# A nanobody against a bacterial AIG2-like protein

A phenylalanine on one of the target's helices sat at the center of this site, with a glutamate beside it and several nanobody side chains gathered around its ring. The target was a bacterial gamma-glutamylcyclotransferase AIG2-like domain-containing protein.

Target sequence: MQRLFVYGSLGPGRPNEHLMQKIGGQWQAASLRGRLLEKGWGAGMGFPGLAIDADGEEIHGHVFVSDRLAEHWPALDEFEGSEYRRVATRVTLADGAQVDAYVYALRD

Starting nanobody: EVQLVESGGGVVQPGGSLRLSCVASRITSSLKHMAWYRQTPGNQRDWLATIFGKGSTLYADSVKGRFTVSRDNAKNTVYLQMNSLRPEDTALYYCRDLRRNYWGQGTLVTVSS

This is the structural model for those sequences.
Amino acid sequence: MQRLFVYGSLGPGRPNEHLMQKIGGQWQAASLRGRLLEKGWGAGMGFPGLAIDADGEEIHGHVFVSDRLAEHWPALDEFEGSEYRRVATRVTLADGAQVDAYVYALRD
Amino acid sequence: EVQLVESGGGVVQPGGSLRLSCVASRITSSLKHMAWYRQTPGNQRDWLATIFGKGSTLYADSVKGRFTVSRDNAKNTVYLQMNSLRPEDTALYYCRDLRRNYWGQGTLVTVSS
Repeated sequence: MQRLFVYGSLGPGRPNEHLMQKIGGQWQAASLRGRLLEKGWGAGMGFPGLAIDADGEEIHGHVFVSDRLAEHWPALDEFEGSEYRRVATRVTLADGAQVDAYVYALRD
Repeated sequence: EVQLVESGGGVVQPGGSLRLSCVASRITSSLKHMAWYRQTPGNQRDWLATIFGKGSTLYADSVKGRFTVSRDNAKNTVYLQMNSLRPEDTALYYCRDLRRNYWGQGTLVTVSS
């Protein structure tokens, strides 16, 4: 799977986008259901952490699509750190299509 | 509270080398994921290089092969070794903590004959 749903500092126009730009890929607007909580190191930068929850609110973000993600998952896992976990989920694109993507959600 | 302090800037001739340092002022706060940027007047800060906590590195194409980022965790310090300097490398150089979004004050590098 060559997709990452991004809702925090790695996103387009955001402080850590350069890490995704170095990987190389394309952004697509997307959403998933969950809750944003004031937890994780991103919260201190203004980016609350995600808890996936089908009964939660619609969380807007972007899917980063790249065939090169496979070689960079270890670096992204290290960057996000132990407060988050990379999990597979389904996200809704702007046209309503659902696709599989990874996301960094709060651990616990 | 963590403060970042850059040092090592100065005036150098084209082709010369400089090593910049970035140190955290509080002893108990270890540096994790750090990056170097530079800025010229009237422009946005340009990302140059990143070093992760475990030591892997990324470089912007404009500096790859000439600049090397490194770390000394015992000194809580990150370095930028700049070789083969060119007049276009003249800028104010900043370090940044990527997870906490802390910036230093910058250190000036001037490359001129």

All structures and binding effects described here were computed, and none was tested by experiment. Residues are numbered sequentially along each chain, without an antibody numbering scheme.

At the start, the binder's CDR1 and CDR2 loops met that pair of target residues, Glu78 and Phe79. CDR3 stretched from the target's Pro15 and Asn16 across Phe79 to Trp41 and Met45. Each variant made one change to the working design, the best found up to that point.

## The CDR3 loop

Leu98Ile altered a binder residue that lay against the target's His18 and Phe79 and hydrogen-bonded through its backbone to Asn16. The variant was predicted to bind far less tightly than the working design. No reliable pose emerged, so contacts could not explain the loss, though isoleucine's branch next to the backbone may have crowded the loop.

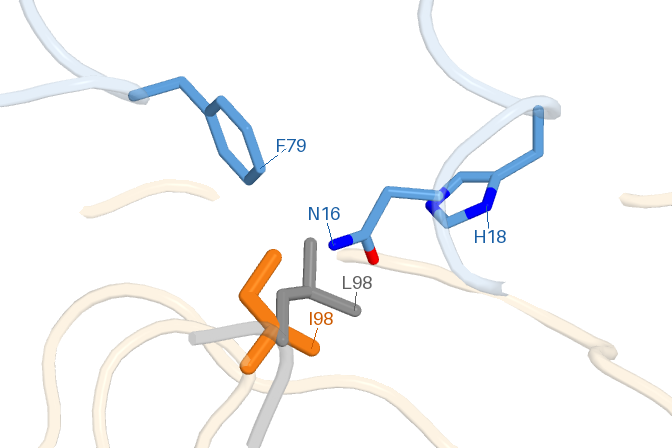
Leu98Ile with target Asn16, His18 and Phe79, showing the old side chain in gray, the new one in orange and target residues in blue. Each close-up shows one of several predicted models, with close polar atoms joined by dashes; the discussion ignores those that don't recur across predictions.

Arg96Gly removed a side chain that rested on the target's Pro15 and hydrogen-bonded to its backbone and to Asn16. The change left a weaker predicted binder. Its placement was uncertain, but glycine could offer neither arginine's reach nor its side-chain hydrogen bonds.

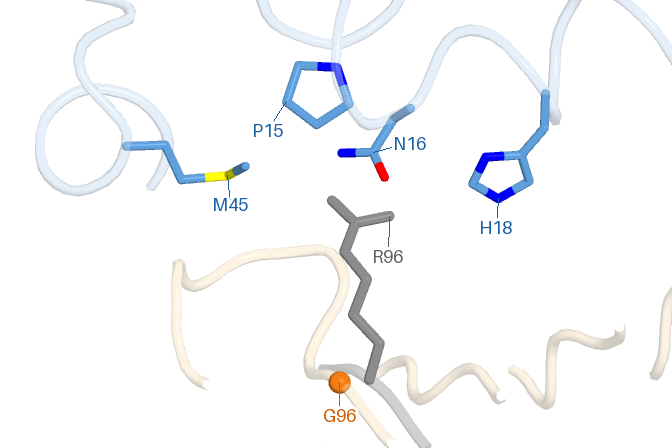
Arg96Gly with target Pro15, Asn16, His18 and Met45.

Asn101Thr changed a residue packed against the target's Met45. The variant was expected to show stronger binding and became the working design. Threonine kept that contact, and the binder's Leu98 now also reached target Leu19. Threonine's methyl group may have suited the nonpolar methionine better than an amide did.

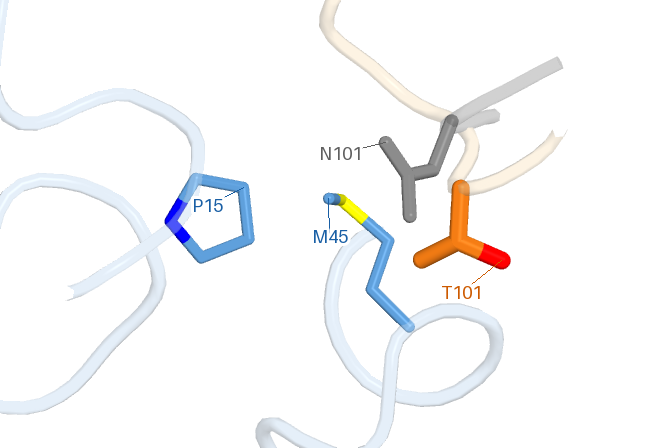
Asn101Thr with target Pro15 and Met45.

Arg99His replaced an arginine that leaned on the target's Trp41 and hydrogen-bonded to the backbone of Phe79. The predicted advantage went to the variant, which was carried forward. Histidine preserved both interactions and added packing on Phe79, suggesting that a compact polar ring fitted well among these aromatic residues.

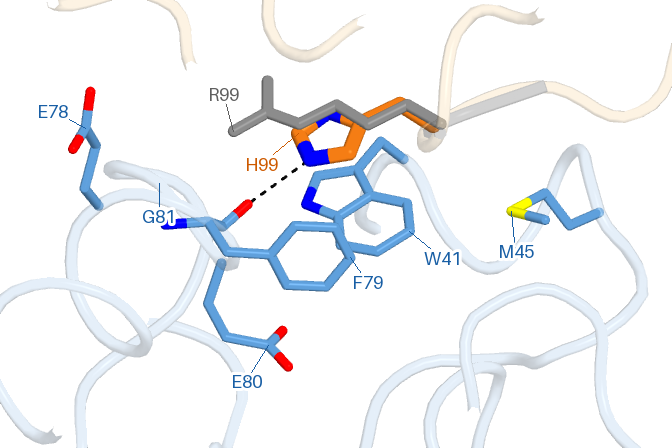
Arg99His with target Trp41, Met45 and Glu78 through Gly81.

## CDR2 and CDR3 along the site

Gly53Lys added a side chain in CDR2 where glycine only grazed the target's Glu78. The change was predicted to preserve affinity, and the working design stood. Lysine likewise made little contact, so its positive charge apparently found no useful pairing with the glutamate.

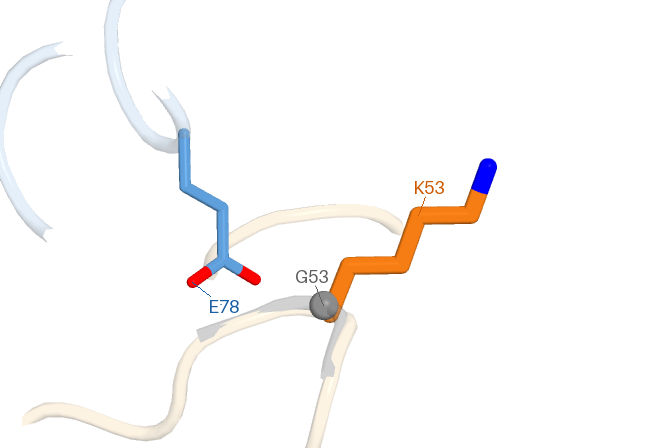
Gly53Lys with target Glu78.

His99Leu exchanged the ring that touched the target's Trp41 and Phe79 and bonded to the latter's backbone. The variant was expected to bind much less tightly. It could not be positioned with confidence. Unlike arginine and histidine, leucine has no side-chain hydrogen-bond donor, which may have been decisive.

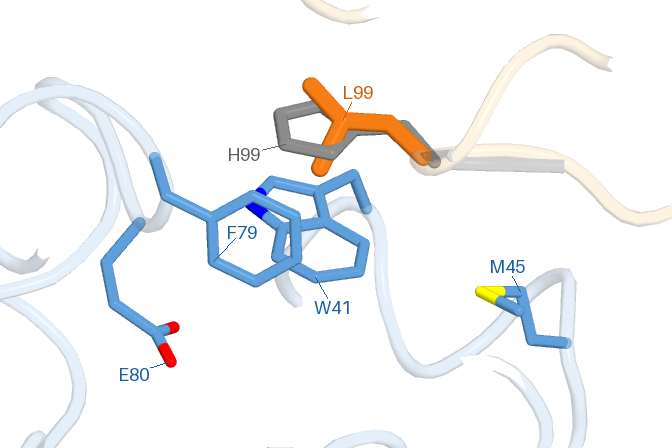
His99Leu, laid onto the earlier design's pose, with target Trp41, Met45, Phe79 and Glu80.

Phe52Tyr added a hydroxyl to a CDR2 ring resting on the target's Phe79. This left an about equally good binder in the models, and phenylalanine stayed. Tyrosine made the same contact, with no evident partner for its hydroxyl.

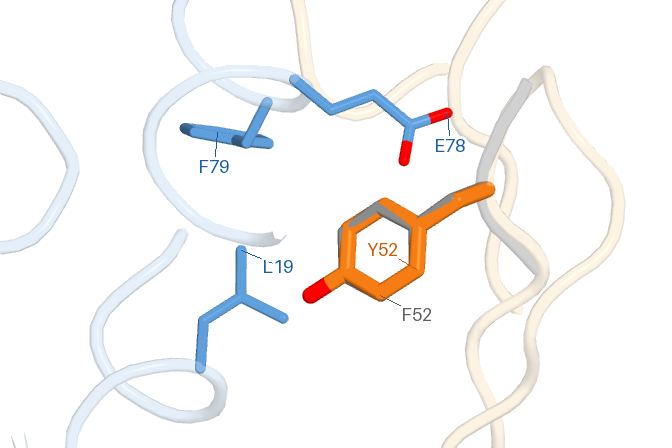
Phe52Tyr with target Leu19, Glu78 and Phe79.

His99Val again replaced the histidine that engaged the target's Trp41 and Phe79. The variant was predicted to show far weaker binding. The nanobody adopted a different pose, with valine against target Gly81 and its backbone bonded to Ser82. As with leucine, a purely aliphatic side chain seemed unable to sustain the original arrangement.

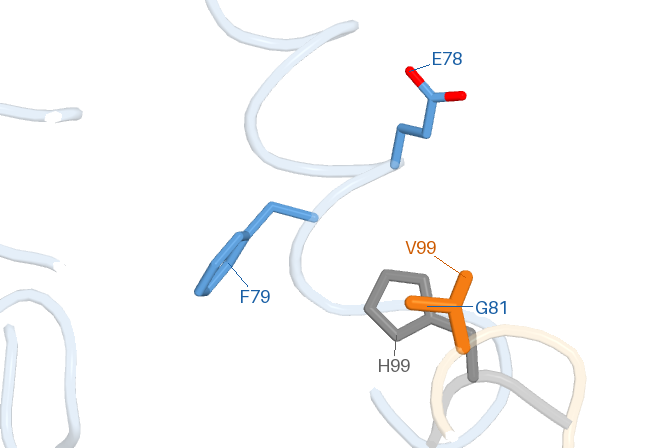
His99Val, with the old binder laid onto the new pose, beside target Glu78, Phe79 and Gly81.

Arg96Gln shortened and neutralized the side chain bonded to the target's Pro15 and Asn16. The working design held a large predicted advantage. Glutamine made no lasting contact with the target. Taken with the glycine variant, this suggested a need for arginine's length or its guanidinium group, beyond polarity alone.

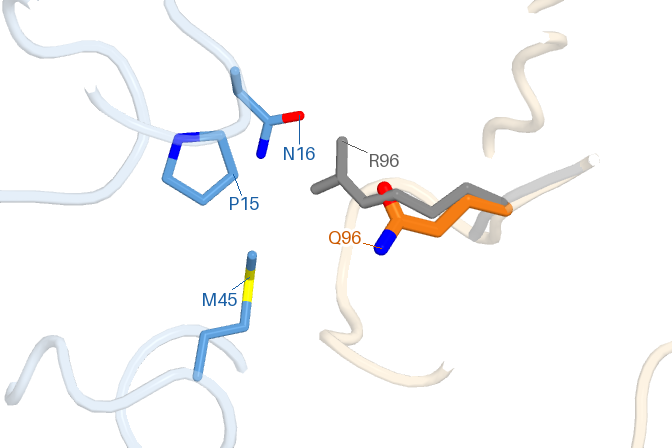
Arg96Gln with target Pro15, Asn16 and Met45.

## The Leu19 helix and the Met45 edge

Leu58Trp enlarged a CDR2 residue that only brushed the target's Leu19. The change was predicted to enhance affinity and joined the working design. Tryptophan spread across target Leu19, Lys22, Ile23, His72 and Ala75, probably covering a largely nonpolar patch too broad for leucine. Elsewhere, the binder's Gly53 gained a backbone hydrogen bond to Glu78, while its Phe52 lost packing on Phe79.

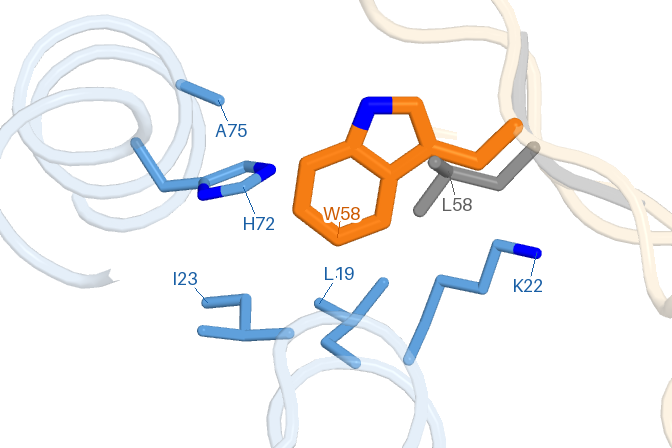
Leu58Trp with target Leu19, Lys22, Ile23, His72 and Ala75.

Arg100Ser trimmed a CDR3 residue that scarcely met the target's Met45. The variant was expected to bind about as well as the working design and was not adopted. Serine was just as peripheral, implying that arginine's length and charge contributed little here.

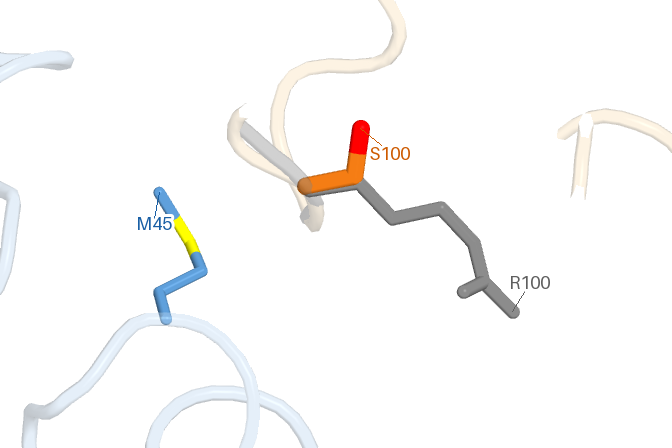
Arg100Ser with target Met45.

Leu98Met changed the residue lying on the target's His18, Leu19 and Phe79, with its backbone bonded to Asn16. It left a comparable predicted binder, so leucine remained. Methionine kept those contacts and also packed on Asn16. The binder's Tyr37 gained a hydrogen bond and packing with His18, and Phe52 returned to Phe79, but Arg96 lost packing on Pro15. Methionine, like leucine, lacks isoleucine's branch near the backbone, which may explain why it fitted.

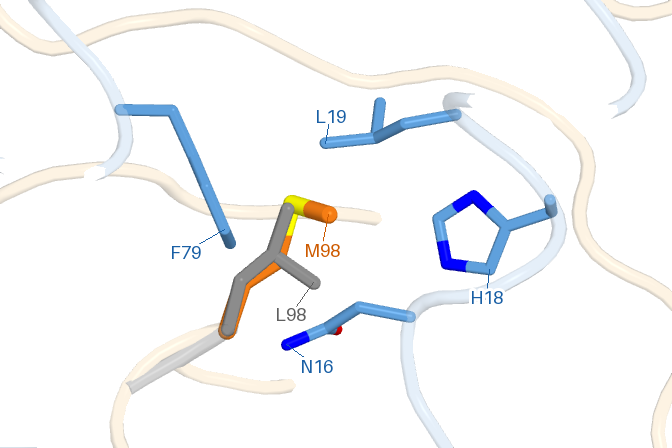
Leu98Met with target Asn16, His18, Leu19 and Phe79.

## Glu78, Phe79 and their surroundings

His33Arg altered a CDR1 residue that packed on the target's Glu78 and Phe79 and hydrogen-bonded to both backbones. The variant was expected to show weaker binding. Arginine kept the hydrogen bonds but packed only on Phe79. The binder's Phe52 gained contact with Ala75 and Phe79, while Arg96 lost packing on Pro15. A long, flexible chain probably fitted less snugly than the ring.

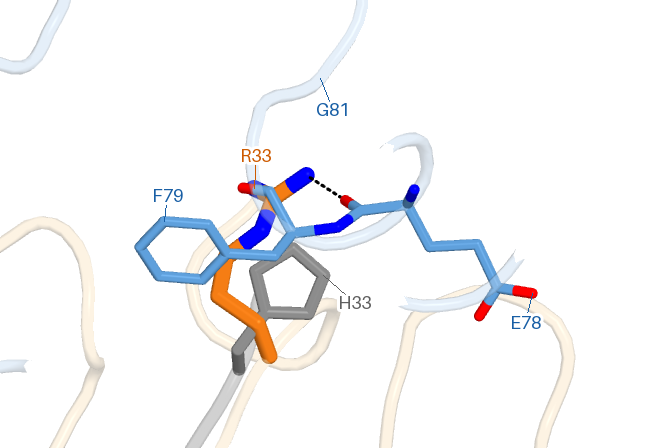
His33Arg with target Glu78, Phe79 and Gly81.

Arg100Pro put proline at the CDR3 position that barely reached the target's Met45. The predicted advantage lay heavily with the working design. Proline did pack on Met45, but the binder's Leu98 lost its backbone bond to Asn16 and its contact with Leu19. Since serine was tolerated, proline's constrained backbone had probably distorted the loop.

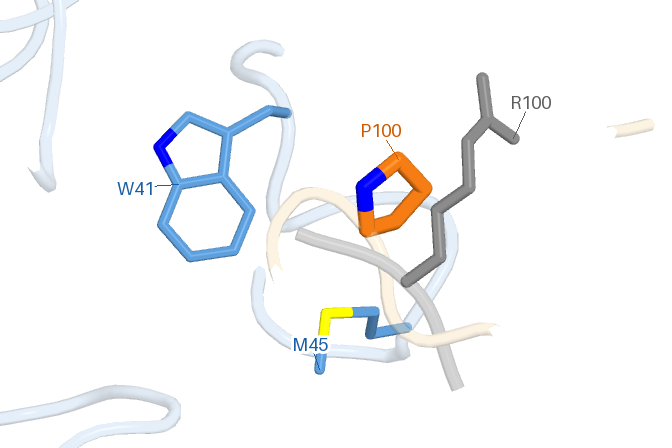
Arg100Pro with target Trp41 and Met45.

Phe52Met replaced a ring that by now only skimmed the target's Leu19, Ala75, Glu78 and Phe79. The change was predicted to lower affinity. Methionine packed on Glu78 and Phe79, yet the binder's Leu98 lost touch with Leu19. A ring here, whether phenylalanine or tyrosine, may have helped hold neighboring binder residues in place.

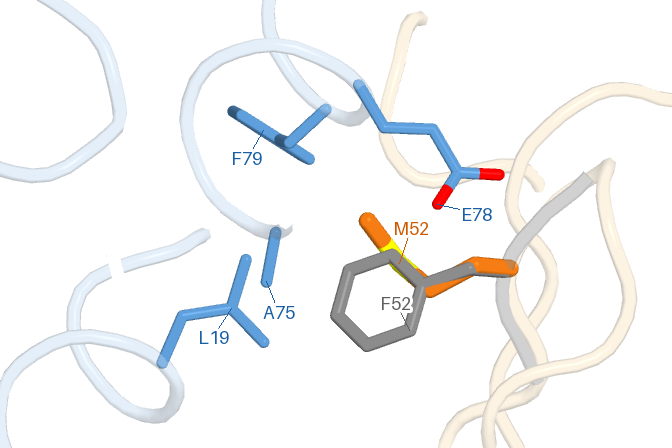
Phe52Met with target Leu19, Ala75, Glu78 and Phe79.

Gly53Tyr placed a large ring on a residue whose backbone bonded to the target's Glu78. The variant was expected to bind about as tightly as the working design, which kept its glycine. The backbone bond persisted, and the ring added no contact.

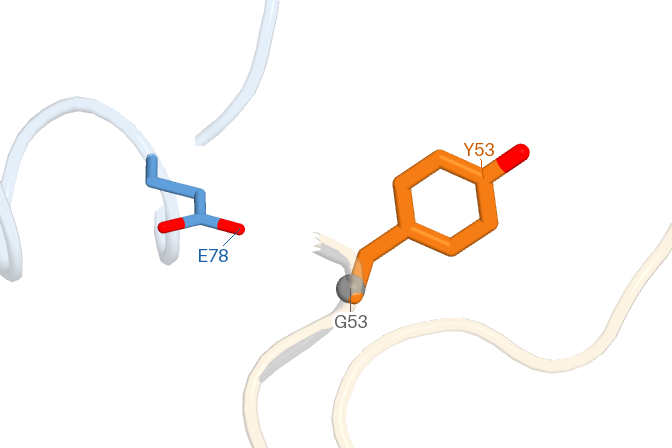
Gly53Tyr with target Glu78.

His33Phe substituted a nonpolar ring for the histidine that packed on and bonded to the target's Glu78 and Phe79. This left a weaker binder in the models. Phenylalanine retained the packing but lost the hydrogen bonds, while the binder's Phe52 gained contact with Ala75. Arginine and phenylalanine thus each seemed to supply only part of what histidine offered.

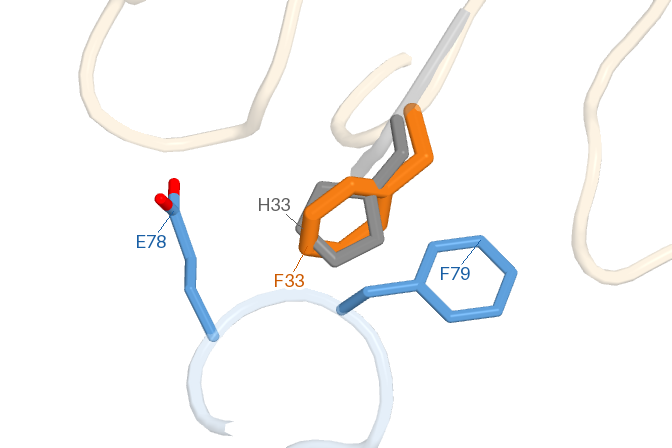
His33Phe with target Glu78 and Phe79.

Arg100Gln removed the charge from the residue at the fringe of the target's Met45. The variant was predicted to show binding on par with the working design, and arginine was retained. Glutamine, like serine, hardly engaged the target, consistent with a side chain of little importance.

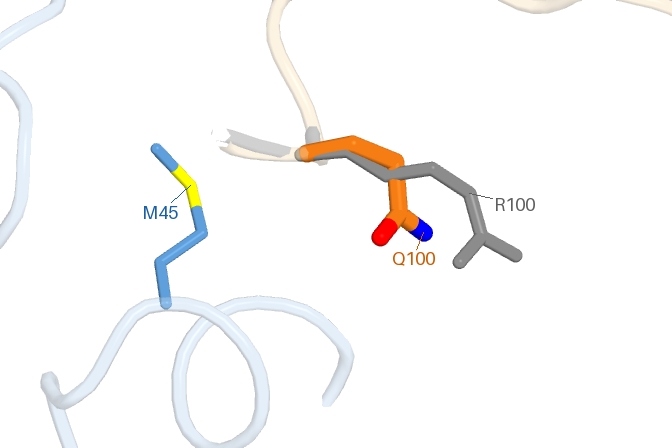
Arg100Gln with target Met45.

Gly53Leu introduced an aliphatic side chain where the binder's backbone bonded to the target's Glu78. The predicted result was roughly a tie, leaving the working design unchanged. The bond survived, although the binder's Arg96 lost packing on Pro15. Like lysine and tyrosine, leucine apparently found nothing useful to touch.

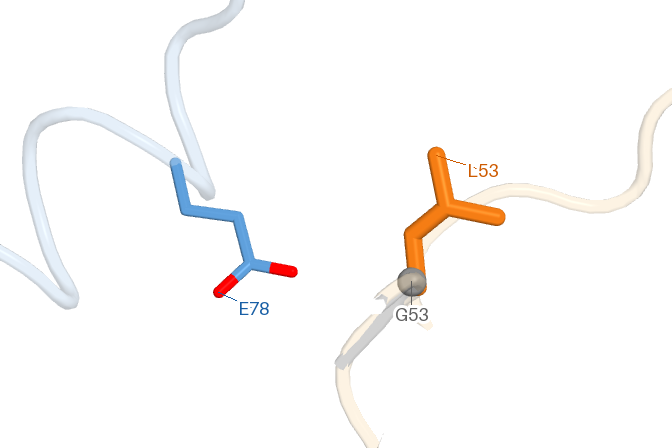
Gly53Leu with target Glu78.

## The interface as a whole

The best design combined Asn101Thr, Arg99His and Leu58Trp. It was predicted to bind far better than the starting nanobody, and its interface was modeled with confidence.

Final nanobody: EVQLVESGGGVVQPGGSLRLSCVASRITSSLKHMAWYRQTPGNQRDWLATIFGKGSTWYADSVKGRFTVSRDNAKNTVYLQMNSLRPEDTALYYCRDLHRTYWGQGTLVTVSS

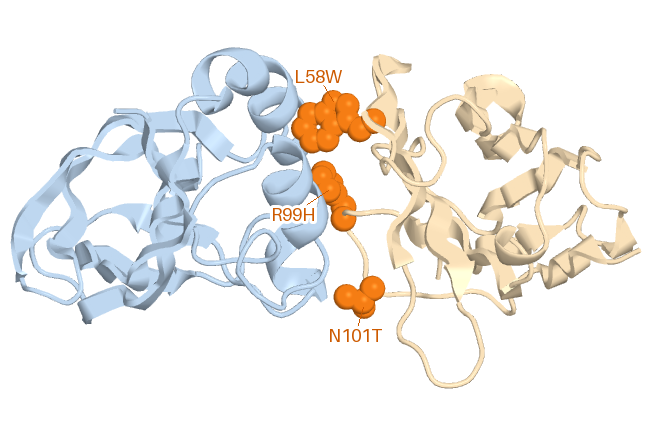
The final complex, with the target in pale blue, the binder in pale orange and side chains that differ from the start as orange spheres.

The predictions favored polar rings around the target's Phe79. Histidines at binder positions 33 and 99 combined packing with hydrogen bonds to the target's backbone. Arginine was second to histidine at 99 and also fell short at 33, and the nonpolar replacements did worse than histidine at both.

Elsewhere in the binder, the models favored tryptophan at 58 for the patch around target Leu19 and Ile23, arginine at 96 for Pro15 and Asn16, and threonine at 101 beside Met45. Position 98 suited leucine or methionine, and 52 an aromatic ring. The binder's Trp47, Tyr59 and Asp61 met target Lys22, the last through a salt bridge, and Lys54 met Glu78, but none of these was varied.

Binder position 53 accepted every side chain tried, and 100 accepted serine or glutamine, without predicted gain. The predictions weighed most heavily against isoleucine at 98, proline at 100, aliphatic residues at 99 and the loss of Arg96, all of them in CDR3.